Interviewer: The anti-sigma factor antagonist from Streptosporangiaceae poses a mixed chemical problem: covering greasy helices edged with charges while satisfying the backbone hydrogen bonds of a strand.

The target is: METFRMAAQHSDGSVLVTITGELDIATRPELCDYVDRLLRPRPGTLVLDLSEVTFMDACGLGALIILRRHATERGTRLAICGASSAVSSVISMTGLTPFFPVSPEAAAPFDGPQRRPPPEHVSTGTGGSGLYLIVGGNRFNL

The starting minibinder, 92 residues long, is: SSETLIIIFEKEGDKINAYQELIPGKLDAYVNFGDKELLELGEKIAEAVREVFKEAGTKKPTPEVIKKLVDKVKEILEKYEDSLVTLVFNLN

Modelled complex:
Amino acid sequence: METFRMAAQHSDGSVLVTITGELDIATRPELCDYVDRLLRPRPGTLVLDLSEVTFMDACGLGALIILRRHATERGTRLAICGASSAVSSVISMTGLTPFFPVSPEAAAPFDGPQRRPPPEHVSTGTGGSGLYLIVGGNRFNL
Amino acid sequence: SSETLIIIFEKEGDKINAYQELIPGKLDAYVNFGDKELLELGEKIAEAVREVFKEAGTKKPTPEVIKKLVDKVKEILEKYEDSLVTLVFNLN
């Protein structure tokens, strides 16, 4: 029996959502509905803690893409403060890391002080006619 | 401002799903490693996608082109083990 849980904490115009369990077709509607309600007041930042996610498939990744779109539509910044190996593996293998960078500093308003931000930069390329495939971490230009 | 259309294909057992999303911003993924065992699959999909573009006479992701791409990629994935495939269109 799998347990899927979501919890929210509010701090100074930000909201942290902690997600536990599996992200898939069965849990995607609950996650999207929960977060959409939290986005209605238009927080400045939505922070996702995915460090307790035990399983994620492409349907679960699709949910994260939807949440990013919904946050952008409301002017809310999306950040991920932690990701389990299950989450980070799918994001990395699909080439979507630039859309979902993990920033532990995003949890700082909700936790004790953490003063060392790692600078992370998404690689830039010649994306003017950017049309490509990612398969198994390999890029194929089209 | 720019947008990116993403199509993610997932083969999981006998099930092949395609998820299409439009996201604000431009995606230029940098991948500094690759599974060599999946290079053949990647080349096969890339050649099939290029063929769809050639037959359509366009690389624009119209609904008709997307349907052909989705159908062709799913057909290829039927013969492979579980895998993830991302097709990226940076739109201007």
């Amino acid at each position: 029996m799998e347990t899927f849980r979501m919890a929210a904490q509010h701090s100074d115009g930000s909201v942290l959502v902690t997600i536990t369990g599996e992200l898939d077709i069965a849990t995607r509607p609950e996650l999207c509905d929960y977060v959409d309600r939290l986005l209605r007041p238009r927080p400045g930042t939505l922070v996702l803690d995915l460090s307790e996610v035990t399983f994620m498939d492409a349907c679960g990744l699709g949910a994260l893409i939807i949440l990013r779109r919904h946050a952008t539509e409301r002017g809310t910044r999306l950040a991920i403060c932690g990701a389990s190996s299950a989450v980070s593996s799918v994001i990395s293998m699909t080439g979507l890391t630039p859309f979902f960078p993990v920033s532990p500093e995003a949890a700082a308003p909700f936790d004790g002080p953490q003063r060392r931000p790692p600078p992370e930069h998404v690689s830039t390329g010649t994306g003017g006619s950017g049309l490509y495939l990612i398969v198994g971490g390999n890029r194929f230009n089209l | 401002s720019s947008e990116t259309l993403i199509i993610i294909f997932e083969k999981e057992g006998d099930k092949i799903n395609a998820y299409q999303e439009l996201i604000p911003g431009k995606l230029d993924a940098y991948v500094n490693f690759g599974d060599k065992e999946l290079l053949e699959l990647g080349e096969k999909i890339a050649e099939a996608v290029r063929e769809v573009f050639k037959e359509a006479g366009t690389k624009k992701p119209t609904p008709e082109v997307i349907k052909k791409l989705v159908d062709k990629v799913k057909e290829i994935l039927e013969k492979y083990e579980d895998s993830l495939v991302t097709l990226v269109f940076n739109l201007n």

Designer: Every structure and outcome here comes from comparing computed models, with nothing measured.

Interviewer: I6M, F53Y and V85Y: keep or toss?

Designer: Toss; predicted binding worsens. Binder Ile6 rests against target Leu96 and Phe99, while binder Phe53 and Val85 cover the target's Leu131, Leu133 and Val135. Tyrosine hydroxyls may suit that greasy strand poorly, but the variant cannot be placed reliably and no mutation is isolated.

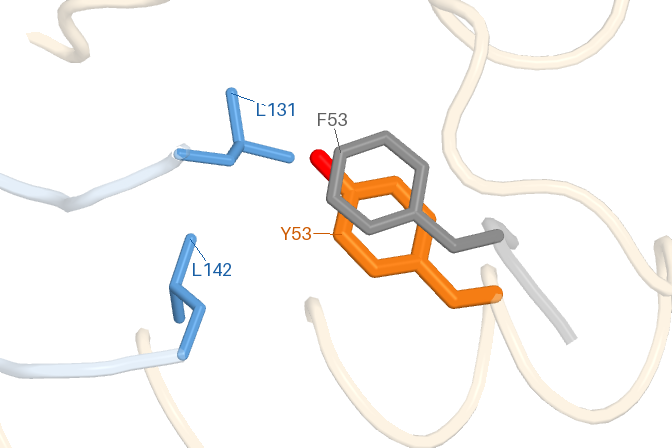
F53Y is shown near target Leu131 and Leu142, with the old side chain gray, the new one orange and target residues blue. The close-ups each come from a single predicted structure, whose polar contacts are dashed; the text counts only contacts that most of the models share.

Interviewer: What would you expect from L39F, L84F and L87M?

Designer: Expect roughly unchanged binding. All three keep their target partners, and binder Phe84 adds target Val90, though some loop contacts disappear. These positions seem to tolerate hydrophobic swaps. The parent sequence stays.

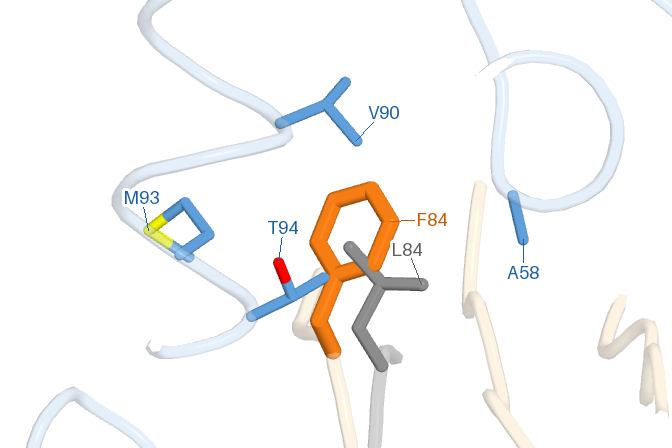
L84F is shown with target Val90, Met93 and Thr94.

Interviewer: Are L39T, E43M and T86M bad news?

Designer: Yes, predicted binding weakens. Binder Leu39 and Glu43 lie against target Phe140, and binder Thr86 hydrogen-bonds to the backbone of target Thr94. Methionine lacks that hydroxyl, which may contribute, although the new arrangement is uncertain.

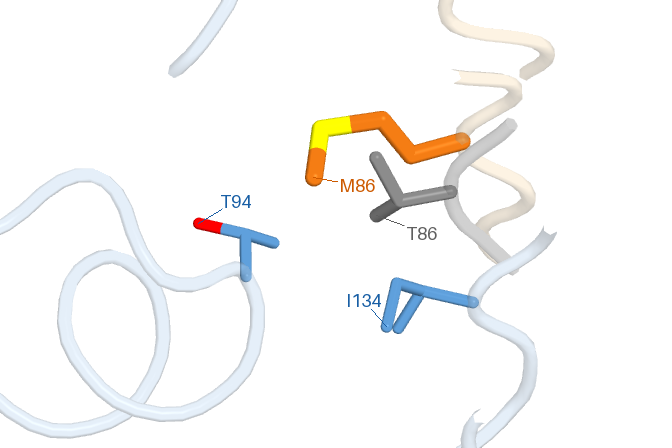
T86M is shown with target Thr94 and Ile134.

Interviewer: Classify L84P: enhancing, neutral or detrimental?

Designer: Detrimental, by prediction, with no dependable docking. Binder Leu84 covers target Met93 and Thr94 from the strand that pairs with the target. Phenylalanine appears tolerated here, so proline's constrained backbone probably distorts that strand.

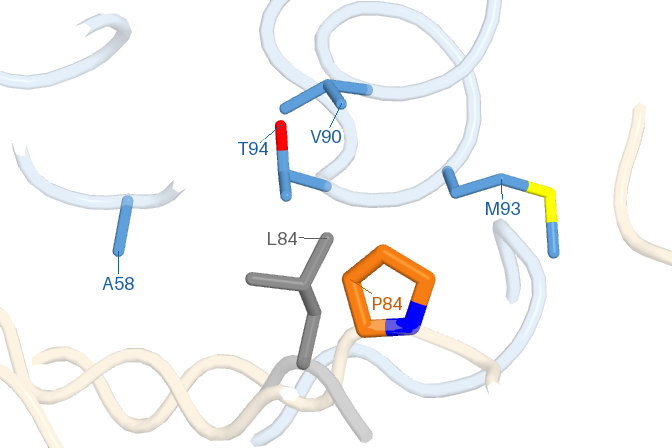
L84P is shown with target Val90, Met93 and Thr94.

Interviewer: True or false: the I23S, F33R, G42A variant is predicted to bind less tightly than the parent sequence.

Designer: False; it is modelled as tighter and becomes the parent sequence. Binder Ser23 trades contact with target Ile65 for a hydrogen bond to target Arg68. Binder Arg33 leaves target Met93 and only grazes Asn138, while binder Ala42 presses against target Val135 and Phe140. Their contributions cannot be separated here.

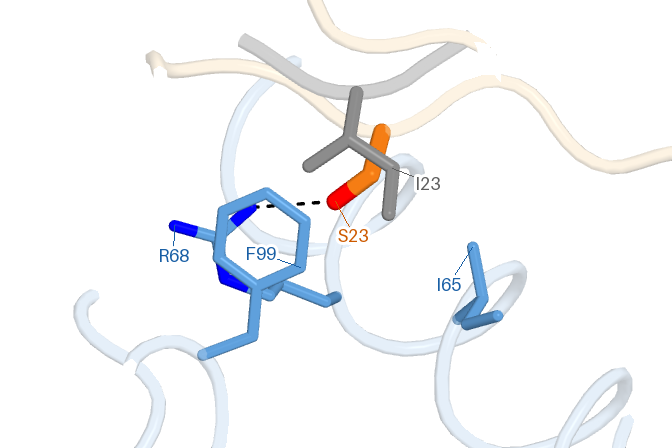
I23S is shown with target Ile65, Arg68 and Phe99.

Interviewer: Do L27V, D28F and N32D make the binder stick better?

Designer: No, predicted binding is far worse, and its geometry unclear. Binder Leu27 nestles against target Pro98 and Phe99, and binder Asp28 forms a salt bridge with target Arg139. Shortening one and removing the other's charge plausibly unseats the loop.

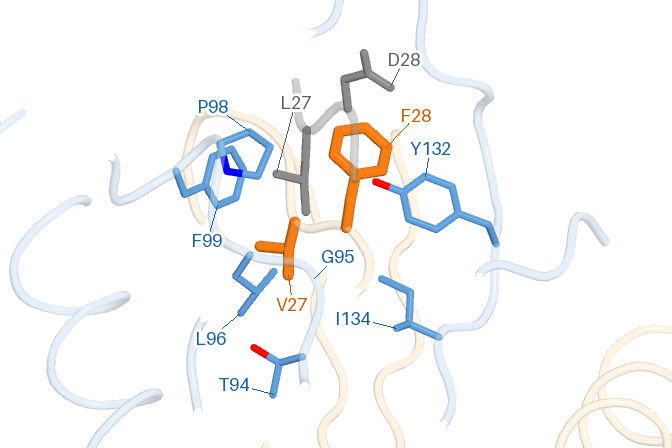
D28F and L27V are overlaid on the earlier pose near target Pro98, Phe99 and Tyr132.

Interviewer: E21N, G25H and A29Q: keep or toss?

Designer: Toss; predicted binding falls sharply, leaving no trustworthy complex. Binder Glu21 pairs with target Arg28 and lies across target Gly62, Ile65 and Ile66. Shorter, neutral asparagine cannot keep that salt bridge, and the two enlarged loop residues may add crowding.

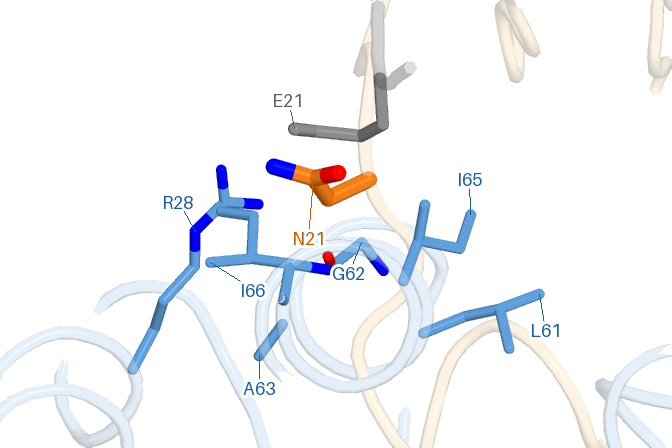
E21N is overlaid on the earlier pose near target Arg28, Ile65 and Ile66.

Interviewer: What would you expect from A42G?

Designer: Expect much stronger binding, so this reversion is carried forward. Binder Gly42 only brushes target Val135 and Phe140, but binder Asp35 regains its backbone hydrogen bond to target Gly136, and binder Glu43 meets target Phe140. Removing a methyl probably lets the helix settle. The earlier gain therefore appears to belong to I23S, F33R or both.

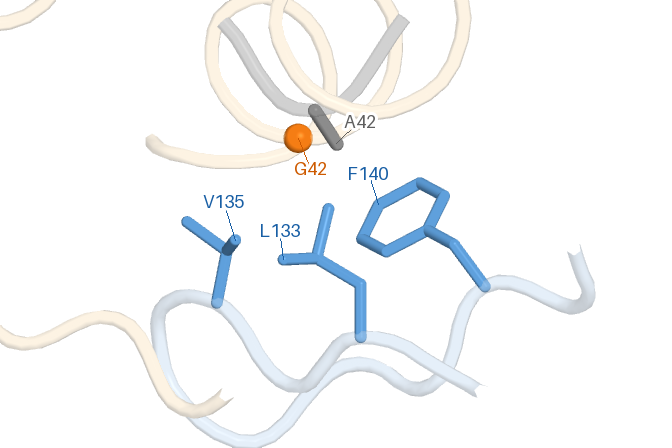
A42G is shown with target Leu133, Val135 and Phe140.

Interviewer: Is V88F bad news?

Designer: Yes, very bad for predicted binding. Binder Phe88 keeps valine's backbone bond to target Tyr132 and adds target Leu96 and Ile134. However, binder Leu27 loses target Leu96 and Pro98, and binder Ile6 loses target Phe99. The ring seems to win its contacts by displacing its neighbours.

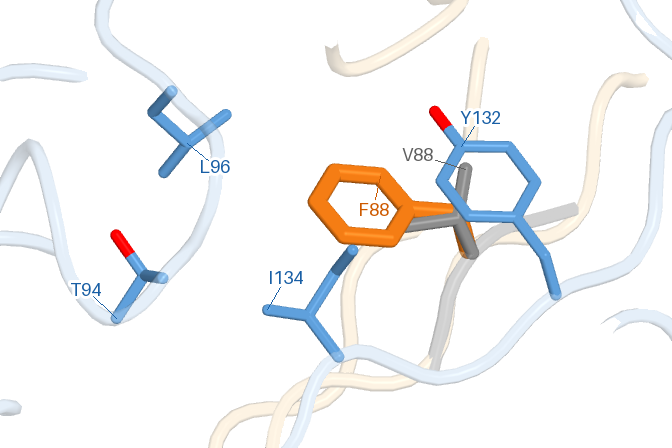
V88F is shown with target Leu96, Tyr132 and Ile134.

Interviewer: How would you classify E10L, N17R and L27F together?

Designer: Strongly detrimental in the prediction, with no settled placement. Leucine cannot reproduce binder Glu10's hydrogen bond to the backbone of target Ala58. Phenylalanine may also overfill binder Leu27's niche among target Leu96, Pro98 and Phe99. Binder Asn17 has no consistent contact to lose.

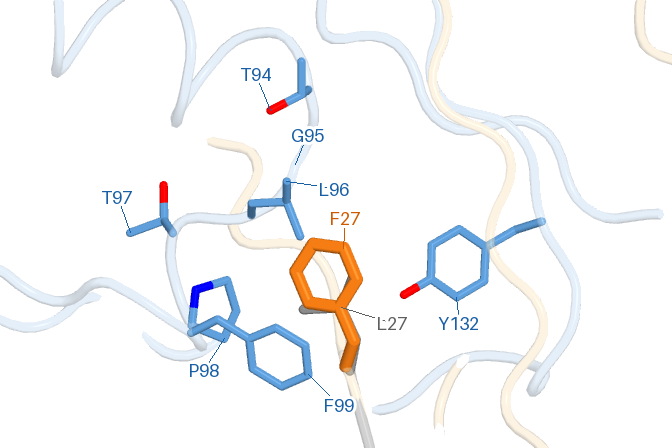
L27F is overlaid on the earlier pose near target Leu96, Pro98 and Phe99.

Interviewer: True or false: P24Q, L39A and G42F loosen predicted binding.

Designer: True, greatly, and the docking becomes uncertain. Binder Pro24 leans on target Arg69 and Thr72, and binder Leu39 on target Asn138 and Phe140; both fits may suffer. Since even alanine is disfavoured at binder position 42, phenylalanine probably crowds it.

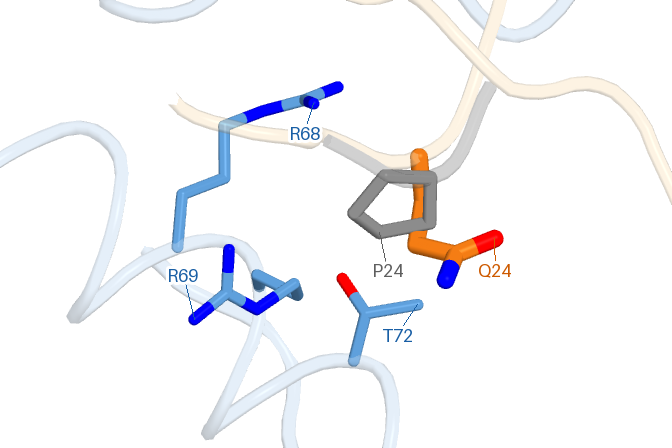
P24Q is shown with target Arg68, Arg69 and Thr72.

Interviewer: Do I45W, R50F and K59V improve the grip?

Designer: No, the predicted grip is much weaker. Binder Arg50 and Lys59 hydrogen-bond to the target backbone at Asn141 and Leu142, which hydrophobic side chains cannot do. Tryptophan may also crowd target Leu133, though no reliable structure confirms this.

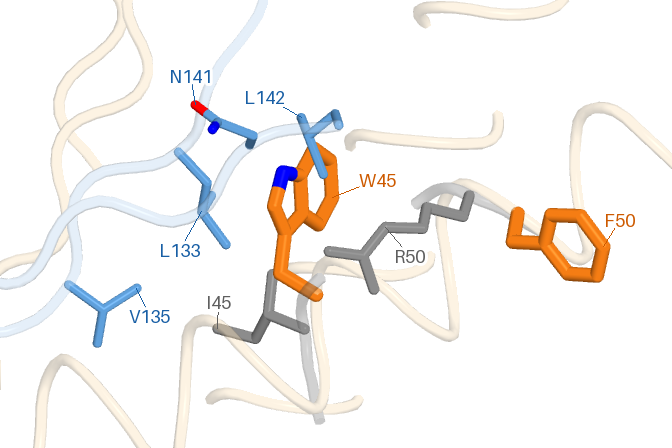
I45W and R50F are overlaid on the earlier pose near target Leu133, Asn141 and Leu142.

Interviewer: D28K, V31S and E43K: keep or toss?

Designer: Toss; expected binding drops steeply, and the fit is unresolved. Lysine replaces binder Asp28's attraction to target Arg139 with likely repulsion. Binder Glu43's contact with target Phe140 may suffer too.

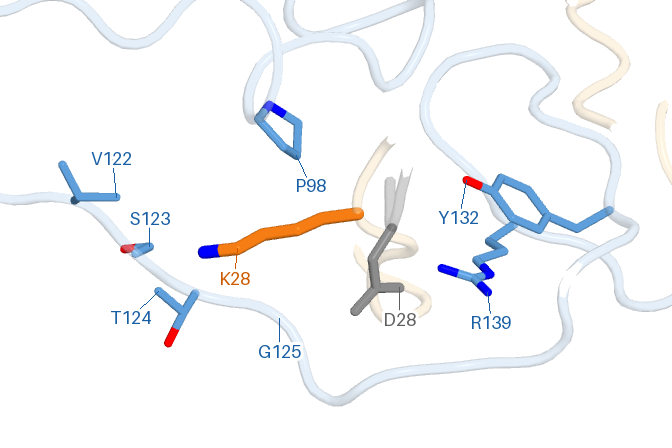
D28K is overlaid on the earlier pose near target Gly125 and Arg139.

Interviewer: What would you expect from A29L, L39F and L41Y?

Designer: Expect far weaker binding, without a clear bound arrangement. Binder Ala29 tucks against target Gly95, Tyr132 and Ile134. Both variants enlarging it fare badly, suggesting limited room, although each carries other mutations.

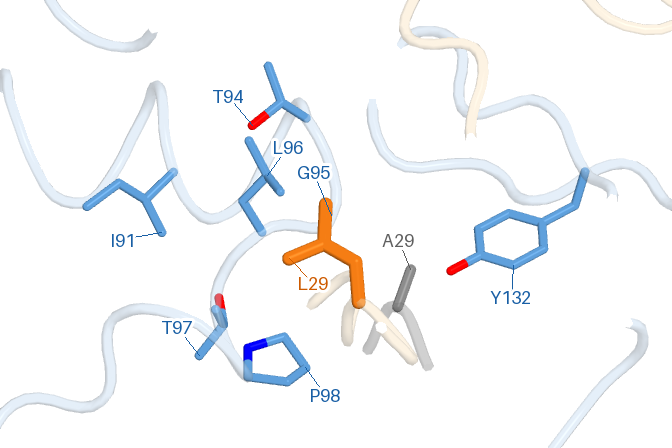
A29L is overlaid on the earlier pose near target Gly95 and Tyr132.

Interviewer: Are Y30E, L38S and L41F bad news?

Designer: No, predicted binding improves, and all three enter the parent sequence. Binder Ser38 exchanges contact with target Gly136 for a hydrogen bond to target Asn138, plausibly suiting that polar spot. Binder Phe41 still covers target Val135, and binder Glu30 keeps target Pro98 but releases Ser123. None earns sole credit.

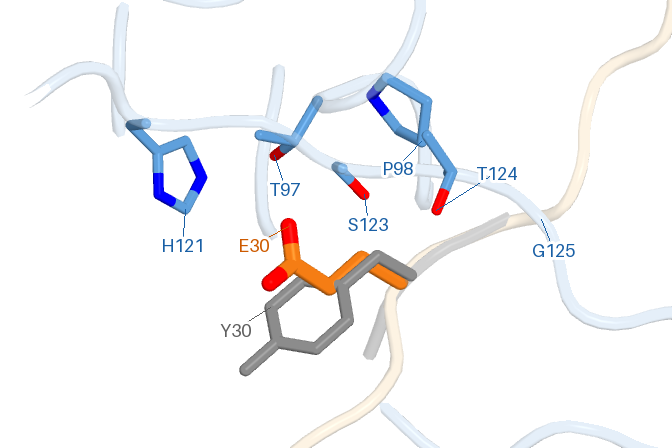
Y30E is shown with target Pro98 and Ser123.

Interviewer: Is E10K enhancing, neutral or detrimental?

Designer: Strongly detrimental, by prediction. Binder Glu10 sits near target Asp57, so reversing its charge looks attractive. Yet lysine forms no salt bridge and loses the hydrogen bond to target Ala58's backbone, while binder Ser38 loses its bond to target Asn138. Accepting that backbone hydrogen bond apparently outweighs the repulsion.

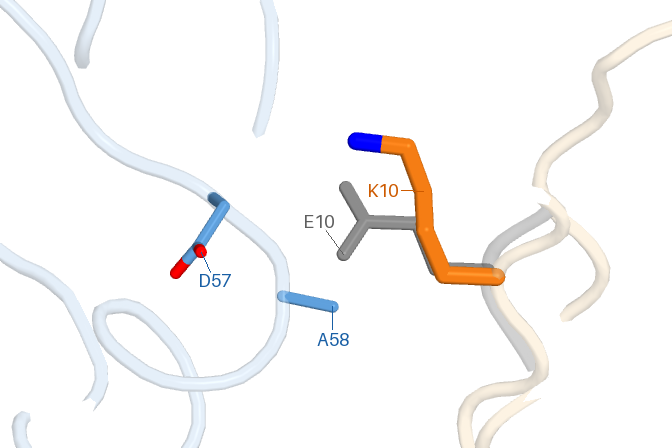
E10K is shown with target Asp57 and Ala58.

Interviewer: Which design comes out best?

Designer: The one carrying I23S, Y30E, F33R, L38S and L41F, predicted to bind far better than the start, with a confidently modelled interface.

Its sequence is: SSETLIIIFEKEGDKINAYQELSPGKLDAEVNRGDKESLEFGEKIAEAVREVFKEAGTKKPTPEVIKKLVDKVKEILEKYEDSLVTLVFNLN

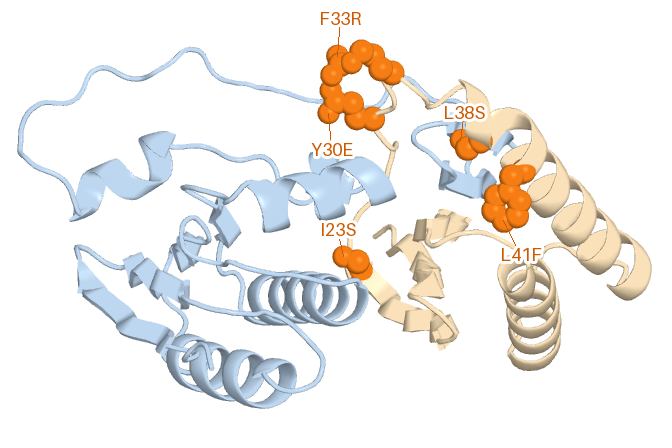
The final complex shows the target in pale blue, the binder in pale orange and the side chains that differ from the start as orange spheres.

Interviewer: What does this target want from a binder?

Designer: The predictions favour backbone pairing of binder Thr86, Val88 and Asn90 with target Ile134, Tyr132 and Gly130. Hydrophobic binder residues Phe41, Ile45 and Phe53 cover that strand, while binder Leu27 fills the patch at target Leu96, Pro98 and Phe99.

Around this core, they favour well-placed polar groups: binder Glu10 at the target backbone, binder Glu21 and Asp28 opposite target arginines, and binder Arg50 and Lys59 at the target's tail. Binder serines 23 and 38 add hydrogen bonds, though neither is assessed alone.

They also favour compact binder residues where space seems tight: glycine at 42, valine at 88 and probably alanine at 29. They disfavour extra bulk there, proline in the pairing strand, and charge reversals that sacrifice an existing hydrogen bond or salt bridge.